The most distinctive feature of this binding site is a proline in a loop of the target. It ends a short nonpolar run of alanine, leucine and proline with acidic residues on both sides. A binder here has to offer greasy surface and suitable charge within a small space. The target is a cupin domain-containing protein from Eubacteriales, and the binder is an antibody Fv made of a heavy chain (VH) and a light chain (VL). Residues are numbered sequentially along each chain.

Target sequence: MEKVYRFNQSEKKLVEKILDDDVAMINHMILNQEDALPEHDSNSNVYLIVVRGAISAQLGDNPAKRYEEGSIINIPGKIKMNISNVDSDQAEFFVVKAPSPRLYK

Starting design: VH: EVQLVESGAEVKKPGSSVKVSCMASGGTEEIYSDSWVRQAPGQGLEWMGGIFEIFRYENYAQKFQGRVTITADASTSTVYMELSSLRSEDTAVYYCARATIGFGKLPGPYGLHVWGQGTTVTVSS VL: QSALTQPASLSGSPGQSITISCSGSSSDIGDYDYVSWYQQHPGKAPKLIIYDVSNRRSGVSDRLSGSKSGTTASLTISGLQAEDEADYYCSSSDSSSYHVFGGGTKLTVL

Modelled complex:
Amino acid sequence: MEKVYRFNQSEKKLVEKILDDDVAMINHMILNQEDALPEHDSNSNVYLIVVRGAISAQLGDNPAKRYEEGSIINIPGKIKMNISNVDSDQAEFFVVKAPSPRLYK
Amino acid sequence: EVQLVESGAEVKKPGSSVKVSCMASGGTEEIYSDSWVRQAPGQGLEWMGGIFEIFRYENYAQKFQGRVTITADASTSTVYMELSSLRSEDTAVYYCARATIGFGKLPGPYGLHVWGQGTTVTVSS
Amino acid sequence: QSALTQPASLSGSPGQSITISCSGSSSDIGDYDYVSWYQQHPGKAPKLIIYDVSNRRSGVSDRLSGSKSGTTASLTISGLQAEDEADYYCSSSDSSSYHVFGGGTKLTVL
Repeated sequence: MEKVYRFNQSEKKLVEKILDDDVAMINHMILNQEDALPEHDSNSNVYLIVVRGAISAQLGDNPAKRYEEGSIINIPGKIKMNISNVDSDQAEFFVVKAPSPRLYK
Repeated sequence: EVQLVESGAEVKKPGSSVKVSCMASGGTEEIYSDSWVRQAPGQGLEWMGGIFEIFRYENYAQKFQGRVTITADASTSTVYMELSSLRSEDTAVYYCARATIGFGKLPGPYGLHVWGQGTTVTVSS
Repeated sequence: QSALTQPASLSGSPGQSITISCSGSSSDIGDYDYVSWYQQHPGKAPKLIIYDVSNRRSGVSDRLSGSKSGTTASLTISGLQAEDEADYYCSSSDSSSYHVFGGGTKLTVL
């Protein structure tokens, strides 16, 4: 049967884990202008879903690129990620890791 | 105010493993990383590794790569450090410490501003 | 990997100023402002006193100050007092929260 998860519909900056099970992990992020997440490697296959504003992502050794709302970015596992909001008032995005990092090799 | 309380002292034989726990209480930090830092008798501080629980991301000092595993249990607000293949030179006080990552214009500060009381691990035959 | 170099010991008289140096590489110190300083009294856990090169932690005396020039960070203690006698460690970190500590400086107040 279905399980229902809810994410916070905040107007303020936010970092929250929505779910973390054997199938997937989903985080929800709202970054103010010039906010950045700590650098880290992707620990699974990632779909990054930009729903408001824009993010800048520097992936692996590539130059940083800007991704606007409506973008879904697929990032393979074991890629260094630097994700920030350079120029939007707020950037809202979801980070989906599938398969779950619990099971990714 | 976040407080970190570590598990009790351990006496271990060479070749065995030890698992130290660090329980957090108080405080409501948005992003944080927890680190393990050890100090052998009369020696300096040595960073072993750390974990960002929100990302399930661990980072380890090269010296300990392959022997140390850091894990977290968010439901109990507890971080663990397991060190395997113990030797006498692993005799030390093991501290857990927390950095609050104020995700503003730069991720940071990365200073370890909360420390556990330390766990003495003695490795002897 | 990179190591941070501190003098092993320093001493000073009450009322003097002393400076503890912390030298590293560009990747450890020069390019980033993630330098921290810790004070450790005997038998106690380390205590963060300075973060981001020069920011004092709340409750830390304004006699303690931090700075950086090139690849050298410095901790200065003015008006030296008996309670300043402790071990001092610098550290650097990067944006991924990887840390490295200096070897520590034993400060004696005579």

The proline is target Pro38, which follows Glu34, Asp35, Ala36 and Leu37 and precedes Glu39. Nearby strands supply Lys13, Val15, Lys17, Asp20, His40 and Asp41. In the starting design, VH Pro107 lay against Ala36, Leu37 and Pro38, while VH Phe103 covered Lys13, Val15 and Leu31. Three salt bridges framed these contacts: VH Glu53 with target Lys17, VH Arg56 with Asp20, and VH Lys105 with Glu34.

Everything reported here, structures and effects alike, is a model's plausible prediction that no experiment has confirmed. Each mutant was compared with the best design so far, called the parent.

### VH Phe103 to Leu, VL Ser95 to Arg

This mutant changed VH Phe103 to Leu in CDR-H3 and VL Ser95 to Arg in CDR-L3. It scored above the parent, and both changes were carried forward. Phe103 had packed on target Lys13, Val15 and Leu31, with a backbone hydrogen bond to Lys13; Leu103 moved to Asp35 and Leu37. VL residue 95 stayed against Glu39, where a positive side chain plausibly suits an acidic neighbor better than serine does. The salt bridge between VH Lys105 and target Glu34 was lost, so the gain came despite some cost, and the two changes cannot be separated.

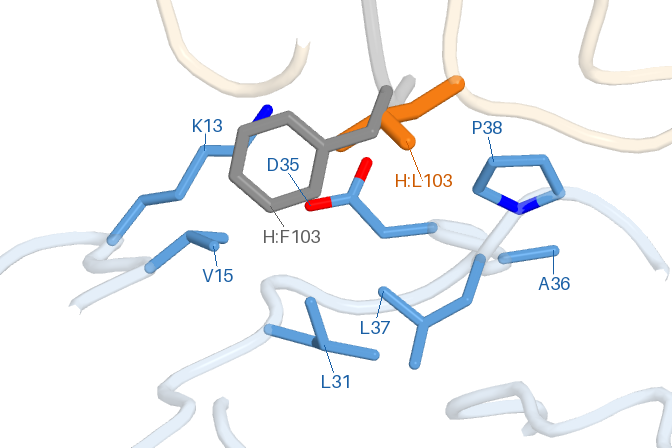
VH Phe103 to Leu near target Lys13, Val15, Leu31 and Leu37, with the old side chain in gray, the new one in orange and the target's residues in blue. These views use one predicted model apiece and draw its polar contacts as dashes; the text goes by what most predictions agree on, which may be fewer bonds.

### VH Tyr57 to Lys, VH Pro107 to Ile

Here VH Tyr57 in CDR-H2 became Lys and VH Pro107 in CDR-H3 became Ile. The mutant scored far below the parent, which was kept. Tyr57 had packed on target Asp41, and Pro107 on Ala36, Leu37 and Pro38. The model could not place the mutant reliably, so its new contacts cannot be read. Lysine's charge is opposite to that of Asp41, yet that was evidently not enough to rescue the pair. Which change did the harm is unknown.

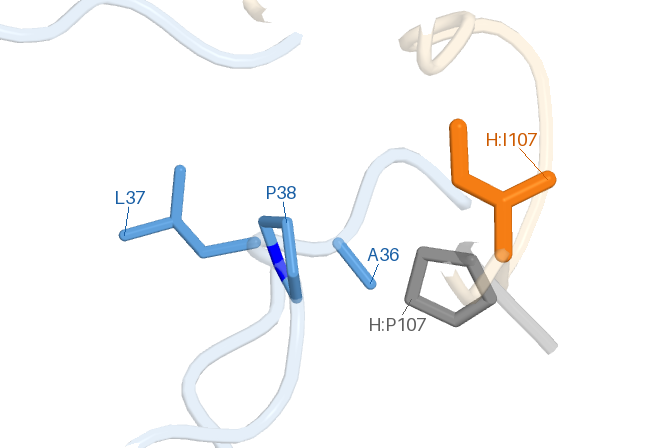
VH Pro107 to Ile near target Ala36, Leu37 and Pro38.

### VH Gly102 to Asn, VH Gly104 to Asn

Two glycines of CDR-H3, VH Gly102 and VH Gly104, both became Asn. The mutant was expected to be a stronger binder than the parent, and both changes were kept. Residue 102 had no lasting contact with the target before or after. Gly104 had only grazed the acidic loop, whereas Asn104 formed a hydrogen bond with target Asp35, a reasonable match of polar groups. VH Leu103 also gained packing on Lys13 and a backbone-to-backbone hydrogen bond with Ala36, so the benefit may not belong to residue 104 alone.

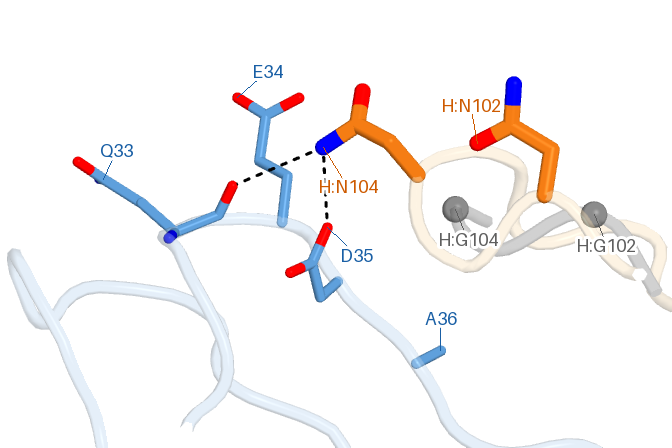
VH Gly102 to Asn and VH Gly104 to Asn near target Glu34, Asp35 and Ala36.

### VH Glu53 to Met, VH Leu103 to Val

VH Glu53 in CDR-H2 was changed to Met, and VH Leu103 to Val. This mutant fell far below the parent and was set aside. Glu53 had held target Lys17 through a salt bridge and a backbone hydrogen bond; Met53 made only marginal contact with it. Methionine has no charge to offer a lysine, which probably hurt. Val103 also lost most of leucine's hold on Lys13, Asp35 and Ala36, so the blame cannot be divided.

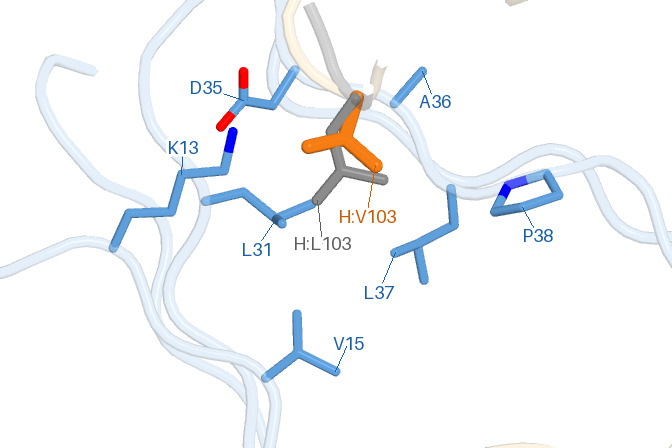
VH Leu103 to Val near target Lys13, Asp35, Ala36 and Leu37.

### VH Phe55 to Met, VH Asn104 to Ile

This time VH Phe55 in CDR-H2 became Met, and VH Asn104 became Ile. The result was a much weaker predicted binder, and the parent stood. Met55 kept the backbone hydrogen bonds to target Asn43 and Lys97 and still packed on His40, exchanging Pro38 for Leu37. Ile104 lost the hydrogen bond with Asp35, and a nonpolar side chain is a poor partner for that acid. That may be part of the answer, but the changes were not tested apart.

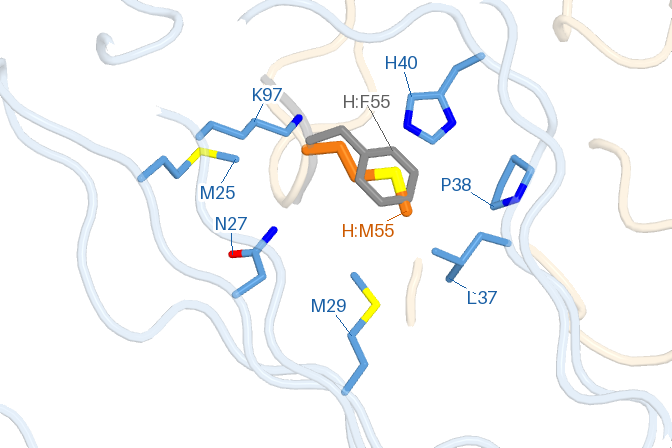
VH Phe55 to Met near target Leu37, Pro38, His40 and Lys97.

### VL Ser96 to Pro

A single change in CDR-L3 turned VL Ser96 into Pro. The mutant scored below the parent, so serine was retained. Ser96 had made slight contact with target Glu39, while Pro96 packed on Pro38, which looks like an improvement in itself. Elsewhere, however, VH Phe55 and VH Ile101 both lost their packing on Pro38. The new proline may have claimed space that those residues had been using, though the contacts do not settle the matter.

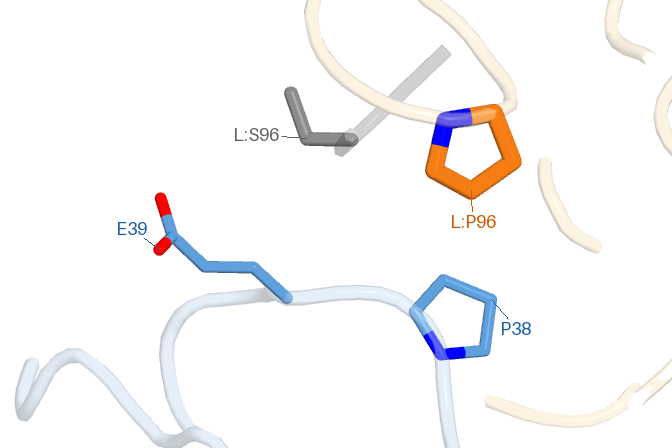
VL Ser96 to Pro near target Pro38 and Glu39, with the old binder laid onto the new pose.

### VH Phe55 to Ile

VH Phe55 was changed again, alone and to Ile. This mutant scored above the parent, and Ile55 was carried forward. It kept the packing on target His40 and the backbone hydrogen bonds to Asn43 and Lys97, but gave up Pro38. VH Ile54 lost packing on Lys17 and Asn27, and VH Tyr57 lost its packing on Asp41. With contacts only lost, the listed interactions do not explain the gain.

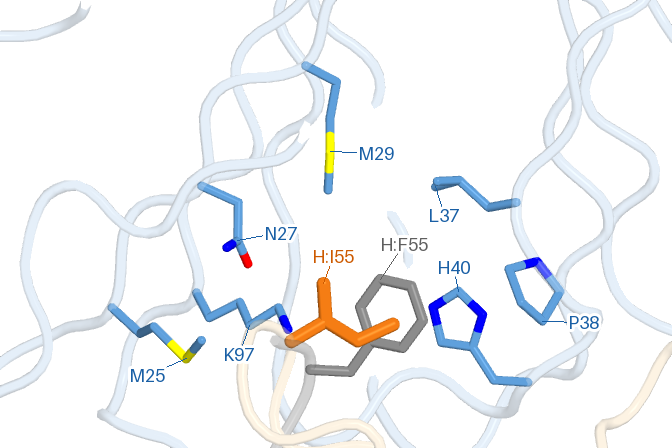
VH Phe55 to Ile near target Pro38, His40 and Lys97.

### VH Glu30 to Thr, VL Ser96 to Pro

VH Glu30 in CDR-H1 became Thr, and VL Ser96 to Pro was tried once more, now beside Ile55. The mutant was expected to be a stronger binder than the parent, and both changes were adopted. Glu30 had only brushed target Lys13, and Thr30 made no lasting contact. Pro96 moved from Glu39 to Pro38, a nonpolar pairing, and VH Tyr57 gained both packing and a hydrogen bond on Asp41. The same proline had lowered the score earlier, so its value seems to depend on its surroundings, although the part played by Thr30 is unresolved.

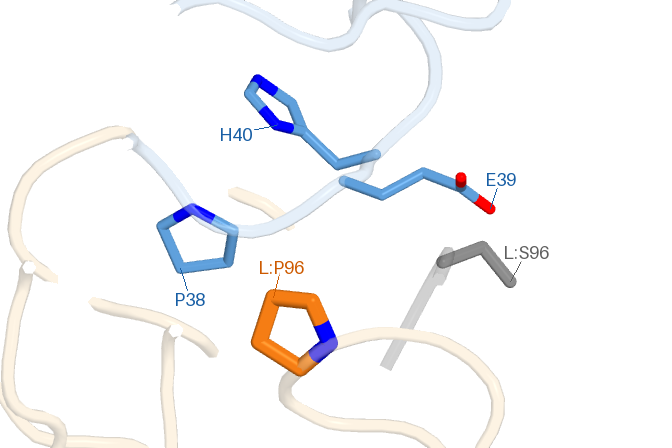
VL Ser96 to Pro near target Pro38, Glu39 and His40, with the old binder laid onto the new pose.

### VH Leu103 to Phe, VL Pro96 to Ser

Both changes restored residues of the starting design: VH Leu103 to Phe and VL Pro96 to Ser. The mutant dropped far below the parent, which remained in place. Phe103 kept the backbone hydrogen bond to target Lys13 and the packing on Leu37 and Pro38, and even added Val15. Ser96 lost Pro38 and barely met Glu39. Hydrogen bonds from VH Tyr57 to Asp41 and from VL Tyr32 to Glu39 also disappeared, which may have contributed, but neither change can be singled out.

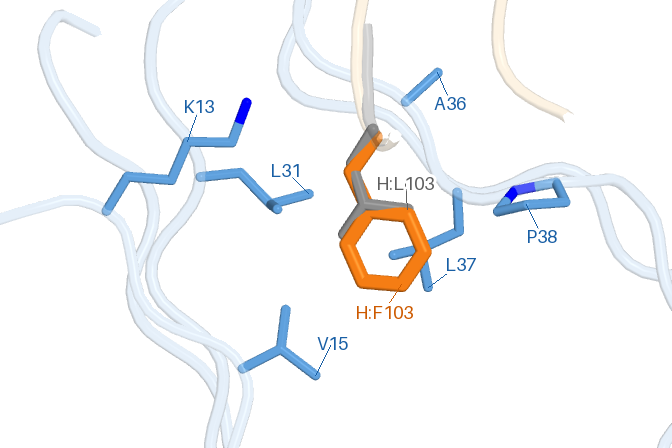
VH Leu103 to Phe near target Lys13, Val15, Leu37 and Pro38.

### VH Pro107 to Asn

VH Pro107 was changed to Asn, with nothing else altered. The score fell far below that of the parent, and proline was kept. Pro107 had packed on target Ala36, Leu37 and Pro38; Asn107 reached only Pro38. A polar side chain probably suits this nonpolar patch poorly. Because the change stood alone, the large loss can be assigned to it.

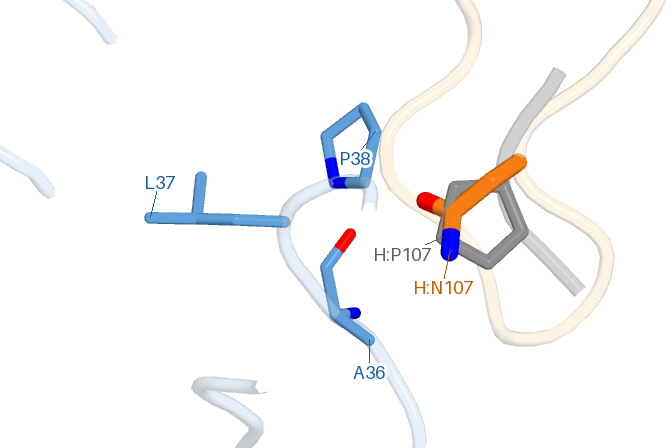
VH Pro107 to Asn near target Ala36, Leu37 and Pro38.

### VH Ile31 to Met, VH Pro107 to Ile

VH Ile31 in CDR-H1 became Met, and VH Pro107 became Ile. The mutant came out level with the parent, which was retained. Met31 packed on target Val15 just as Ile31 had. Ile107 lost its lasting contact with the target, yet VH Ile101 gained packing on Pro38, and VH Leu103 gained packing on Asp35 and a backbone hydrogen bond with Ala36. These gains may have offset the loss.

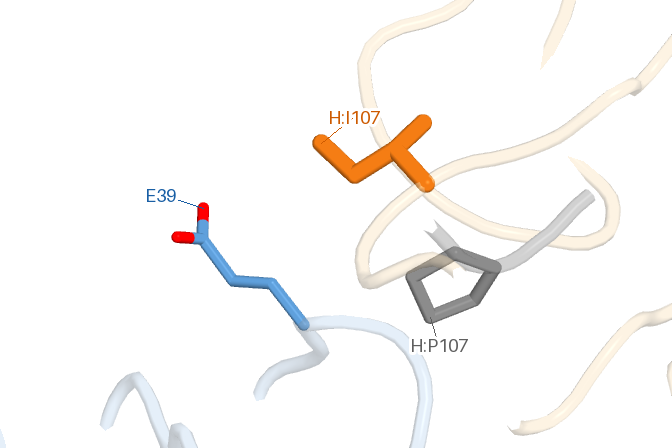
VH Pro107 to Ile near target Glu39, with the old binder laid onto the new pose.

### VH Leu103 to Trp, VH Pro107 to Tyr

Two large aromatic residues entered CDR-H3: VH Leu103 became Trp, and VH Pro107 became Tyr. This was predicted to be a far weaker binder, and the parent was kept. Trp103 packed on target Leu14 and Val15 but lost the backbone hydrogen bond to Lys13, while Tyr107 kept only Pro38. The whole binder shifted on the target, perhaps because so much added bulk could not be housed in the old position. The two effects remain entangled.

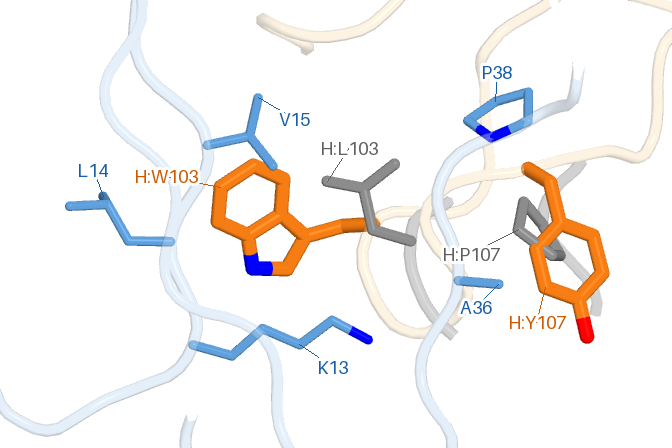
VH Leu103 to Trp and VH Pro107 to Tyr near target Leu14, Val15 and Pro38, with the old binder laid onto the new pose.

### VH Pro107 to Asn, VL Tyr32 to Phe

VH Pro107 to Asn returned, this time with VL Tyr32 to Phe in CDR-L1. The mutant scored far below the parent, so neither change was kept. Asn107 had no lasting contact with the target. Phe32 lacks tyrosine's hydroxyl, and the hydrogen bond with target Glu39 was gone. Asn107 had already caused a large fall alone, so the cost of Phe32 cannot be judged.

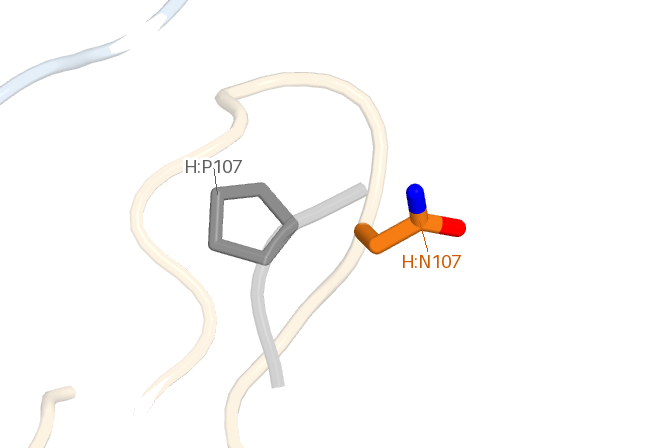
VH Pro107 to Asn, with the old binder laid onto the new pose and no target residue close enough to be drawn.

### VH Ile31 to Val

VH Ile31 was changed to Val by itself. The mutant scored below the parent, and isoleucine stayed. Val31 still packed on target Val15, but it is the smaller side chain and may have filled the space less well. VL Tyr32 also lost its hydrogen bond with Glu39.

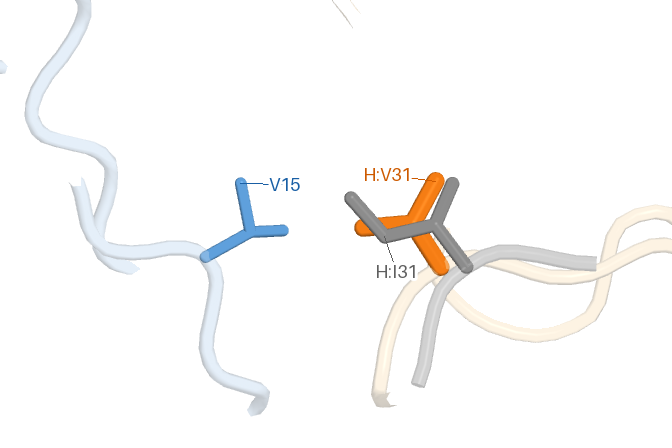
VH Ile31 to Val near target Val15.

### VH Leu103 to Tyr, VH Leu106 to Lys

In CDR-H3, VH Leu103 became Tyr and VH Leu106 became Lys. The mutant scored above the parent, and both changes were carried forward. Tyr103 kept the backbone hydrogen bond to target Lys13 and packed on Lys13, Leu14, Val15, Leu31 and Leu37. Its side chain also formed hydrogen bonds to the backbone of Leu14 and Val15, something neither leucine nor phenylalanine could do. Residue 106 had no lasting contact before or after, so Tyr103 is the likelier source of the gain, though the pair was never split.

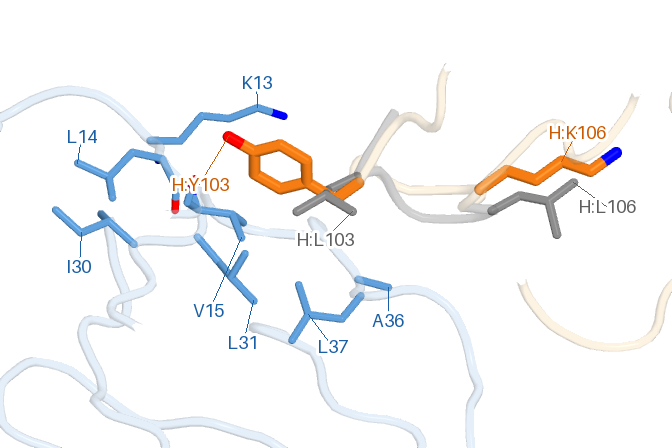
VH Leu103 to Tyr and VH Leu106 to Lys near target Lys13, Leu14, Val15, Leu31 and Leu37.

### The final design

This last mutant was the best design overall, and it scored far above the starting design. Its predicted interface was a confident one.

Final design: VH: EVQLVESGAEVKKPGSSVKVSCMASGGTETIYSDSWVRQAPGQGLEWMGGIFEIIRYENYAQKFQGRVTITADASTSTVYMELSSLRSEDTAVYYCARATINYNKKPGPYGLHVWGQGTTVTVSS VL: QSALTQPASLSGSPGQSITISCSGSSSDIGDYDYVSWYQQHPGKAPKLIIYDVSNRRSGVSDRLSGSKSGTTASLTISGLQAEDEADYYCSSSDRPSYHVFGGGTKLTVL

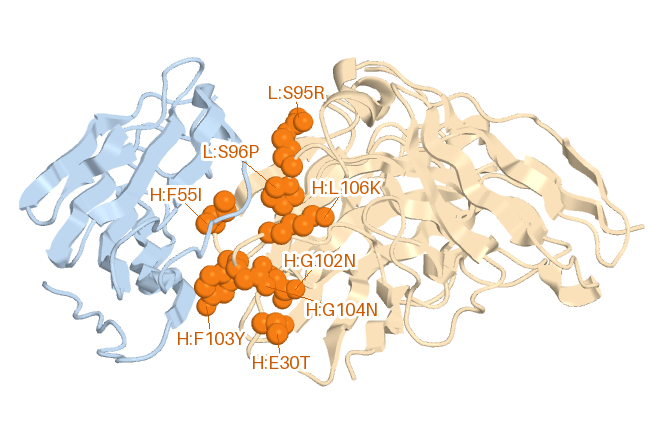
The whole final complex, with the target in pale blue, the binder in pale orange and the side chains that differ from the start as orange spheres.

### What this target wants from a binder

The predictions favored a nonpolar center ringed by matched charges. At VH 107, facing target Ala36, Leu37 and Pro38, proline was the safest choice: asparagine alone was very costly, while isoleucine was tolerated in one pairing and not in another. At VH 103, tyrosine served best, combining a broad nonpolar face with a hydroxyl; valine, phenylalanine and tryptophan all appeared in much weaker mutants, but always with a second change. VH 31 wanted a nonpolar side chain larger than valine against Val15.

Around that center, the predictions favored keeping VH Glu53 by Lys17, VH Arg56 by Asp20 and VH Lys105 by Glu34. VL Arg95, which ended in a salt bridge with Asp41, fits the same pattern. Asparagine at VH 104 and tyrosines at VH 57 and VL 32 supplied polar contacts to the acidic surface, though their value was never isolated. At VH 55, isoleucine was preferred to phenylalanine for reasons the contacts do not show. Proline at VL 96 helped only in the later setting.

The things to avoid are polar side chains on the Ala36 to Pro38 patch and, more tentatively, nonpolar ones opposite Lys17 or Asp35. The same change can also succeed or fail depending on its neighbors, so it is worth retesting as the parent improves.